A binder for this site on a LytTR family DNA-binding domain-containing protein from an unclassified Lactobacillus had to cover mixed chemistry: long, positively charged side chains, serines and threonines offering hydrogen bonds, and a few aromatic rings.

Target sequence: MLVKFNIDPQFKPTWIAINTDKKTTKLEKMACSIKHLVNDWQIQGSRNNQIKMIPLYEITRFYTQNKYVVCEAGGQTYRIKARIYELNNSLPPNTFIQISSSEIVSLASIDSLTLTKTGCYQVNLTTGETTFTSRRYMQKLRKEFLQ

Starting design, a helical minibinder of 94 residues: MSILEEIREDMEDALEDYKELYEVLGEEERERWIQSQLSGFFLNLIELVKEGNVDKEEVREIVEELVEMVKENGHEEYGVEDYASDVEEVLEEQ

Folding the sequences together gives this model.
């Protein structure tokens, strides 16, 4: 299946179309998954005394900072009213992975893993930022990311 | 293994991992990472105390152990004593 951009001012707001000669059950399931990804999965965050609903596909990671859990999305940091373990249990399957007791990373945001001298992983994000998986979580990350 | 023992082991692992990765991560990412780990461990303790399913004296013992581990590894500047005070404050409220 090809994915391409059709760029024109008439496509405002942005939308997604599946162009096909036949509508199939497989394509219907795919369309449902895309709908969840772009419309249904979001989390409430706050920044500068403002509350925003943040689509999960925009979130690169959650981590603890000072006395709060925060997420990074679109180059901004938002405070989240949830604990890391609650997020790990409630986030949609196969979208995020916990890499330490204090950090969860979007699977789609992992650009690469760099093996360290100790055998743990430096996690290189698509944002150009880097983080590190703790010893306890590296086996799960290897299994899920490097299948 | 109890949830308190899991937190202690996670702290030990994080402090050991930091030693191994000192030259791997840039300074800014290293500092964010270790500060985030320390913050997370004490936040977990605070929430456990608020839930009321943990023994107060066990929590106090774990806090003392965590503070000592942080100091022995040279990270006391990241507010570990402030976090410990926050835990004690919540314990006193119970």
């Amino acid at each position: 299946m090809l994915v391409k951009f059709n760029i024109d001012p008439q496509f405002k707001p942005t939308w997604i179309a599946i162009n096909t000669d036949k509508k199939t059950t497989k394509l219907e399931k795919m369309a449902c998954s895309i709908k969840h990804l772009v419309n249904d999965w979001q989390i409430q965050g706050s920044r500068n005394n403002q509350i925003k609903m943040i689509p999960l596909y925009e979130i690169t990671r959650f981590y603890t900072q000072n006395k709060y859990v925060v997420c990074e999305a679109g180059g901004q940091t938002y405070r989240i009213k949830a604990r890391i373990y609650e997020l790990n249990n409630s986030l949609p399957p196969n979208t995020f992975i916990q890499i330490s007791s204090s950090e969860i990373v979007s699977l789609a945001s992992i650009d690469s893993l760099t093996l360290t001298k100790t055998g743990c992983y430096q996690v290189n994000l698509t944002t150009g930022e880097t983080t590190f998986t703790s010893r306890r979580y590296m086996q799960k990350l290897r299994k899920e990311f490097l299948q | 293994m109890s949830i308190l023992e899991e937190i202690r082991e996670d702290m030990e692992d994080a402090l050991e991992d930091y030693k191994e990765l000192y030259e791997v991560l840039g300074e800014e990412e290293r500092e964010r990472w270790i500060q985030s780990q320390l913050s997370g461990f004490f936040l977990n303790l605070i929430e456990l105390v608020k839930e009321g399913n943990v023994d107060k004296e066990e929590v106090r013992e774990i806090v003392e152990e965590l503070v000592e581990m942080v100091k022995e590894n040279g990270h006391e500047e990241y507010g570990v004593e402030d976090y410990a005070s926050d835990v004690e404050e919540v314990l006193e409220e119970q």

All structures and outcomes here were computed rather than measured, so every shift in binding is a prediction. Each mutant was built on, and compared with, the best design so far, called the incumbent.

## Mutant 1: position 47

The change was E to D at position 47, in the binder's second helix, where glutamate formed a salt bridge with target R83. It was predicted to improve binding. Aspartate kept the bridge, while binder E51 lost its own to the same arginine. The shorter acid may have held R83 more neatly. D47 was carried forward.

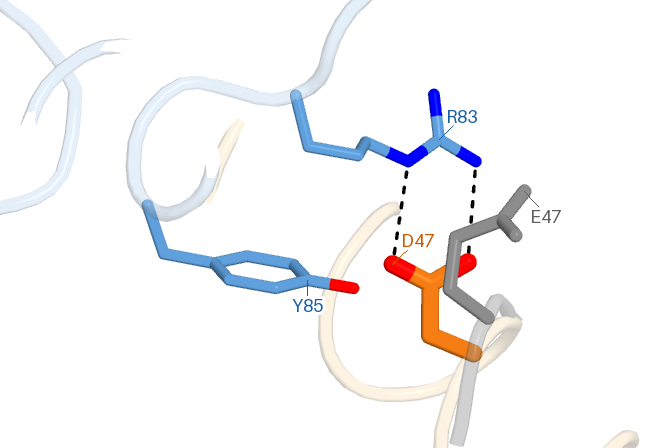
E to D at position 47 beside target R83 and Y85, with the old side chain gray, the new one orange and target residues blue. Throughout, dashed lines are the polar contacts of just the one model drawn; the description keeps to bonds found in a majority of the models.

## Mutant 2: positions 20 and 40

The changes were E to M at position 20 and G to S at position 40. In the first helix, E20 had hydrogen-bonded to target T118; in the second, G40's backbone had bonded to target T64. Predicted binding was worse than the incumbent's. Methionine lay against target T118 and R135 without a hydrogen bond, and serine traded the T64 bond for one to target S101's backbone. Either lost bond could have mattered.

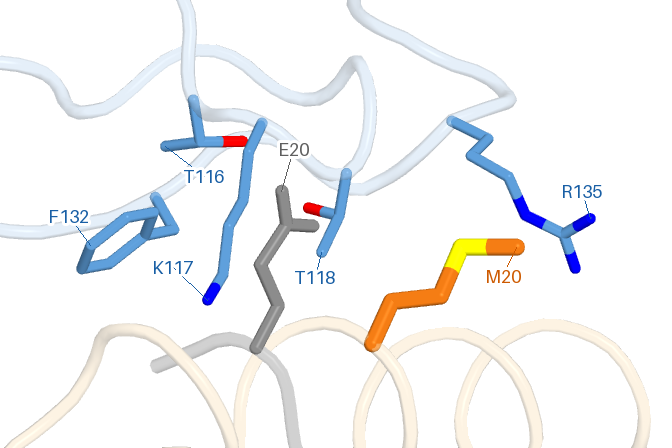
E to M at position 20, near target T116, K117, T118, F132 and R135.

## Mutant 3: positions 13 and 33

This mutant combined D to R at position 13 with W to V at position 33. D13 had only grazed target R135, while W33, in the second helix, lay against target F132 and hydrogen-bonded to its backbone. My read of the prediction: probably a loss in affinity. R13 met R135, bringing like charges together, and V33 reached only target T131. Both looked unfavorable, and their effects could not be separated.

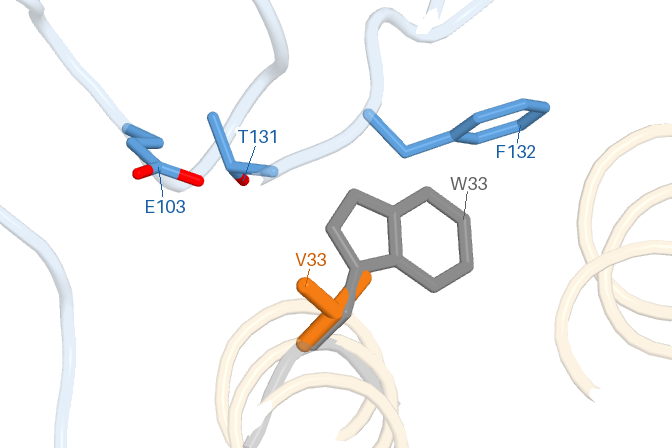
W to V at position 33, with target E103, T131 and F132.

## Mutant 4: positions 6 and 10

The first helix received E to L at position 6 and D to S at position 10. E6 had brushed target R136, and D10 had formed a salt bridge with it. Together the changes had no appreciable effect on modelled binding. Both new residues made little contact, but binder D13 took up the bridge, perhaps compensating.

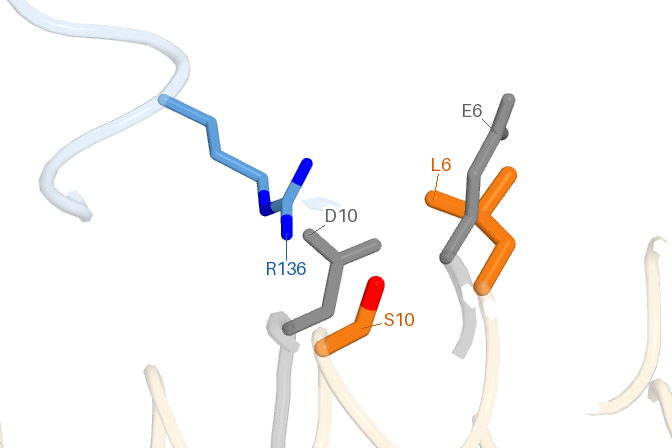
E to L at position 6 and D to S at position 10, near target R136.

## Mutant 5: position 29

The change was E to F at position 29, early in the second helix, where glutamate rested against target E129 and T130. Computed binding was on par with the incumbent's. The ring spread across target T130, T131 and F132, while binder R32 lost its salt bridge to target E103. Gains and losses may have cancelled.

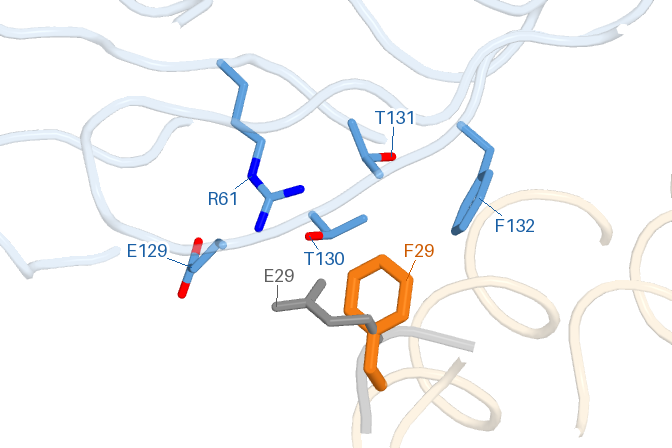
E to F at position 29, with target R61, E129, T130, T131 and F132.

## Mutant 6: position 37

Next came Q to N at position 37, midway along the second helix, where glutamine hydrogen-bonded to target S100. The prediction pointed to a large loss in affinity. Asparagine lost that bond and only skimmed target S101 and S102. With the same amide on a chain one carbon shorter, it probably lacked the reach.

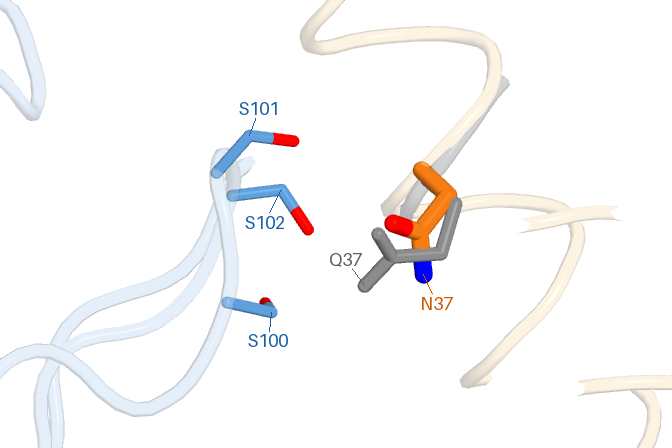
Q to N at position 37, facing target S100, S101 and S102.

## Mutant 7: position 36

The change was S to R at position 36, where serine hydrogen-bonded to target T64 and, through its backbone, also to target S102. This was predicted to impair binding. Arginine kept its backbone bonds and reached target Y63, E103 and T131, but gave up the hydroxyl's bonding and approached positively charged target R61. It may also have crowded binder R32, which had been using the same partners.

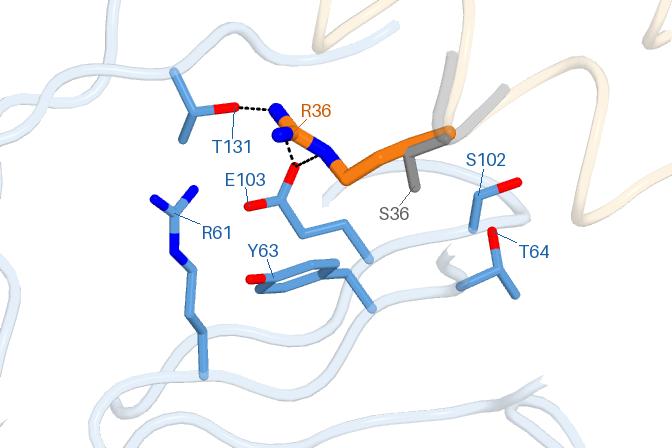
S to R at position 36, among target R61, Y63, T64, S102, E103 and T131.

## Mutant 8: position 43

This mutant carried L to F at position 43, where leucine nestled against target T64 and K67. Modelled binding was far worse than the incumbent's. Phenylalanine touched only K67, and binder G40 lost its backbone bond to T64. The rigid, bulkier ring probably kept the second helix from seating closely.

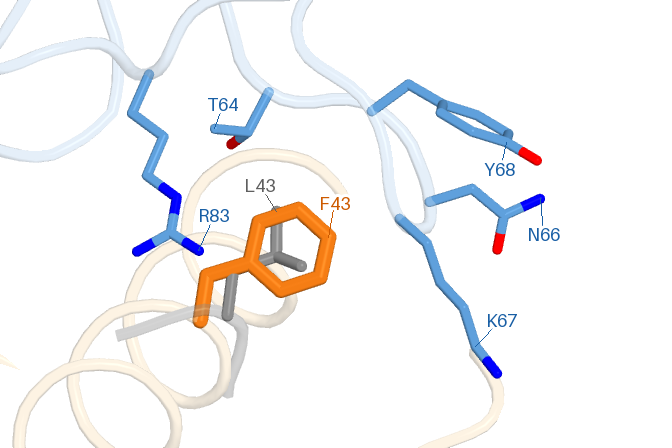
L to F at position 43, with target T64, N66, K67, Y68 and R83.

## Mutant 9: position 29

The change was E to L at position 29, again replacing the glutamate against target E129 and T130. I read the prediction as a large drop in affinity. Leucine scarcely reached T130, and binder L25 lost contact with it too. Since phenylalanine had been tolerated, the missing charge alone was an unlikely cause; leucine may have covered this patch too poorly.

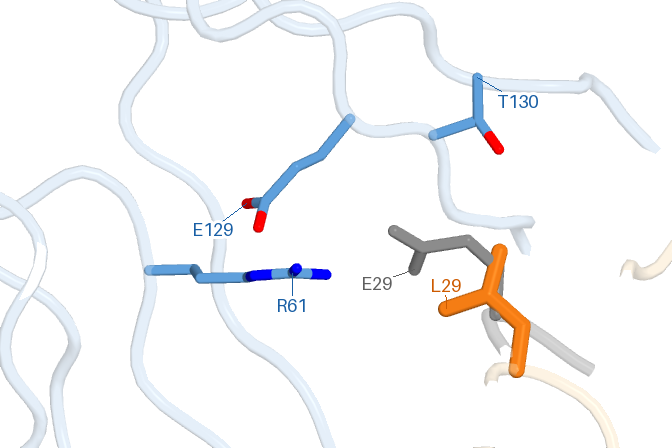
E to L at position 29, near target R61, E129 and T130.

## Mutant 10: position 17

The first helix received D to P at position 17. Aspartate had touched target F132 and held target R135 by a salt bridge and a hydrogen bond to its backbone. The change left predicted binding about the same. Proline kept only the F132 contact, and binder W33 lost its hydrogen bond. The contacts did not explain this tolerance, especially for a residue that usually disrupts helices.

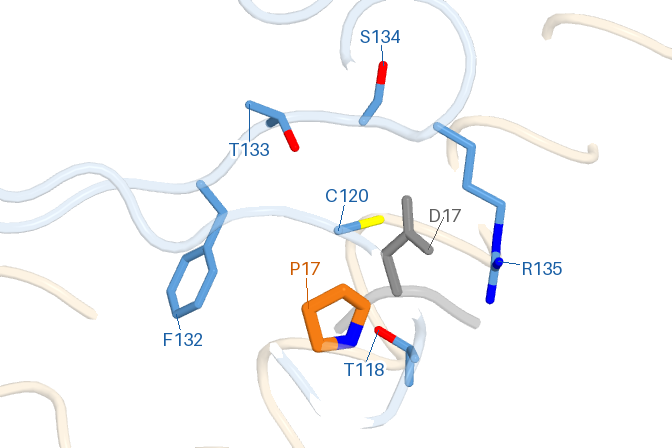
D to P at position 17, with target T118, F132, S134 and R135.

## Mutant 11: positions 29 and 37

This mutant paired E to V at position 29 with Q to N at position 37, replacing residues that met target E129 and T130, and target S100, respectively. Computed binding fell far below the incumbent's. The binder could not be placed reliably, so no new contacts could be read. N37 had already been damaging alone, leaving valine's share unknown.

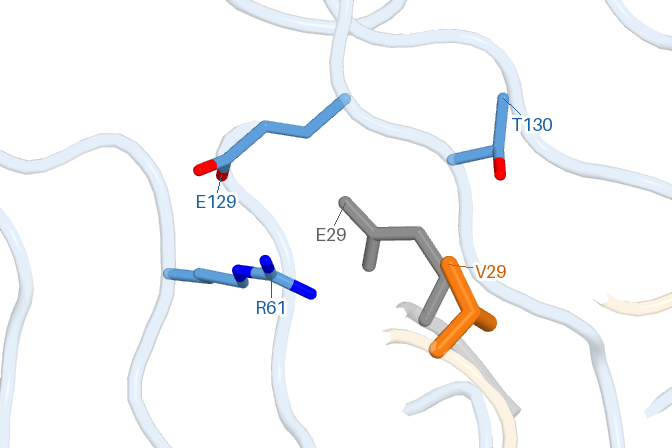
E to V at position 29, with target R61, E129 and T130.

## Mutant 12: position 6

The change was E to Y at position 6, where glutamate had only fleeting contact with target R136. My read of the prediction: probably no real difference. Tyrosine lay against the arginine, and binder D13 formed a salt bridge with it. As leucine had also passed without effect in mutant 4, this position seemed peripheral.

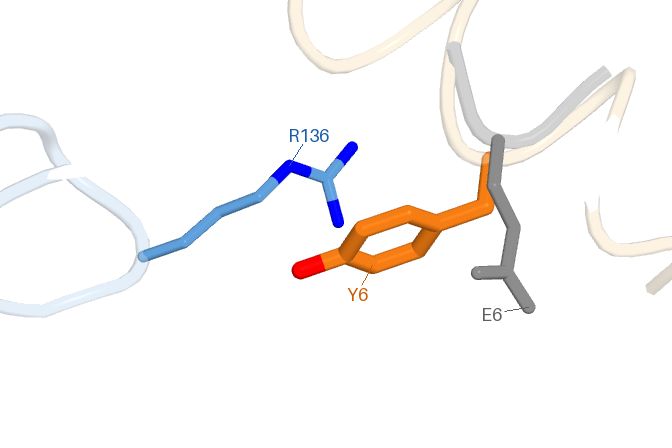
E to Y at position 6, beside target R136.

## Mutant 13: position 33

Next was W to P at position 33, replacing the tryptophan that leaned on target F132 and bonded to its backbone. The change was predicted to impair binding severely. Proline hardly touched target T131, and binder L25 and E29 came away from target T130. Like valine in mutant 3, it offered neither a broad ring nor a side-chain hydrogen-bond donor, and it may also have distorted the helix.

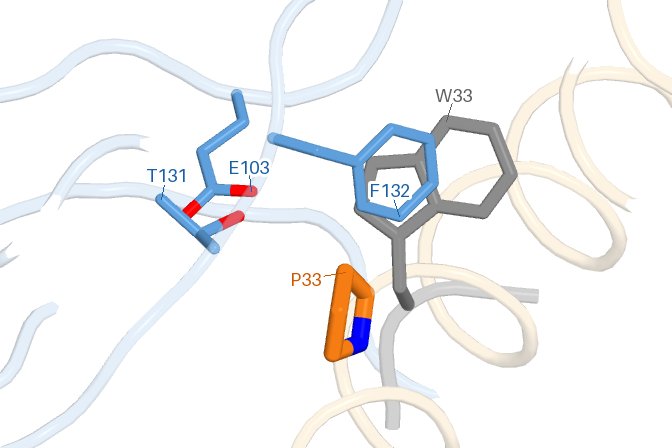
W to P at position 33, with target E103, T131 and F132.

## Mutant 14: position 10

The change was D to G at position 10, where aspartate paired with target R136. Predicted binding was better than the incumbent's. Glycine made almost no contact, binder D13 took over R136, and binder E20 gained contact with target F132 and a salt bridge to target R135. The D13 bridge had appeared in mutant 4 without benefit, so a resettling of the first helix seemed the likelier cause. G10 was carried forward.

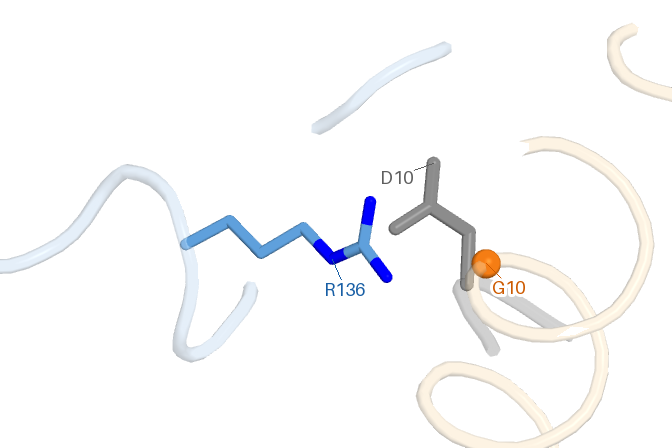
D to G at position 10, near target R136.

## Mutant 15: positions 21 and 51

The changes were L to V at position 21 and E to R at position 51. L21, in the first helix, lay against target F132; E51, in the second, had no lasting target contact. The prediction suggested a gain in affinity. Valine stayed on F132, and arginine just brushed target Y85. Binder E20 exchanged its R135 bridge for hydrogen bonds to the backbone of target K117 and T118. A closer fit there may have helped, though neither change could be credited alone. Both were kept.

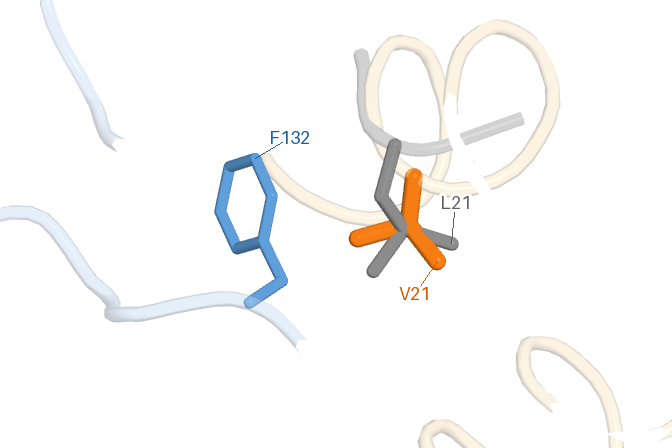
L to V at position 21, against target F132.

## What the predictions favored

The best design was mutant 15, carrying G10, V21, D47 and R51, with a confidently modelled interface and far better predicted binding than the start.

Final sequence: MSILEEIREGMEDALEDYKEVYEVLGEEERERWIQSQLSGFFLNLIDLVKRGNVDKEEVREIVEELVEMVKENGHEEYGVEDYASDVEEVLEEQ

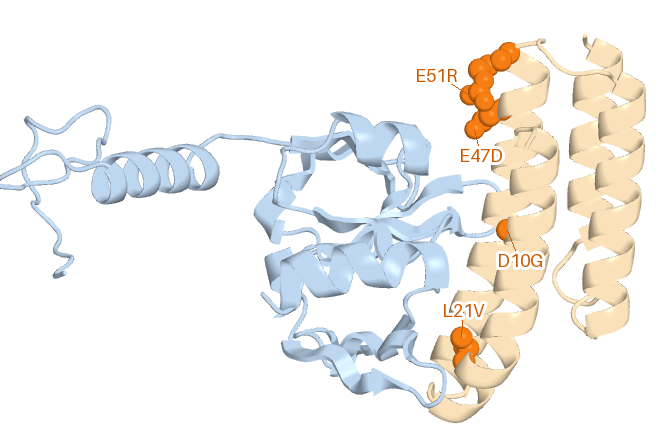
The final complex, with the target pale blue, the binder pale orange and side chains that differ from the start as orange spheres.

The predictions favored a closely seated second helix: tryptophan at binder position 33 against target F132, a small hydroxyl at 36 and leucine at 43 around target T64 and K67, glutamine at 37 to reach target S100, and aspartate at 47 for target R83. Binder position 29 accepted glutamate or phenylalanine against target T130.

The first helix was more forgiving. The best design had glycine at binder position 10, acids at 13 and 17 facing target R136 and R135, glutamate at 20 bonding around target T118, and valine at 21 on target F132, although the salt bridge from 17 appeared dispensable.

The predictions argued against shortening binder Q37, replacing W33 with a small residue, and placing arginine at 36, phenylalanine at 43 or leucine at 29. On this surface, reach and fit seemed to matter more than added contacts.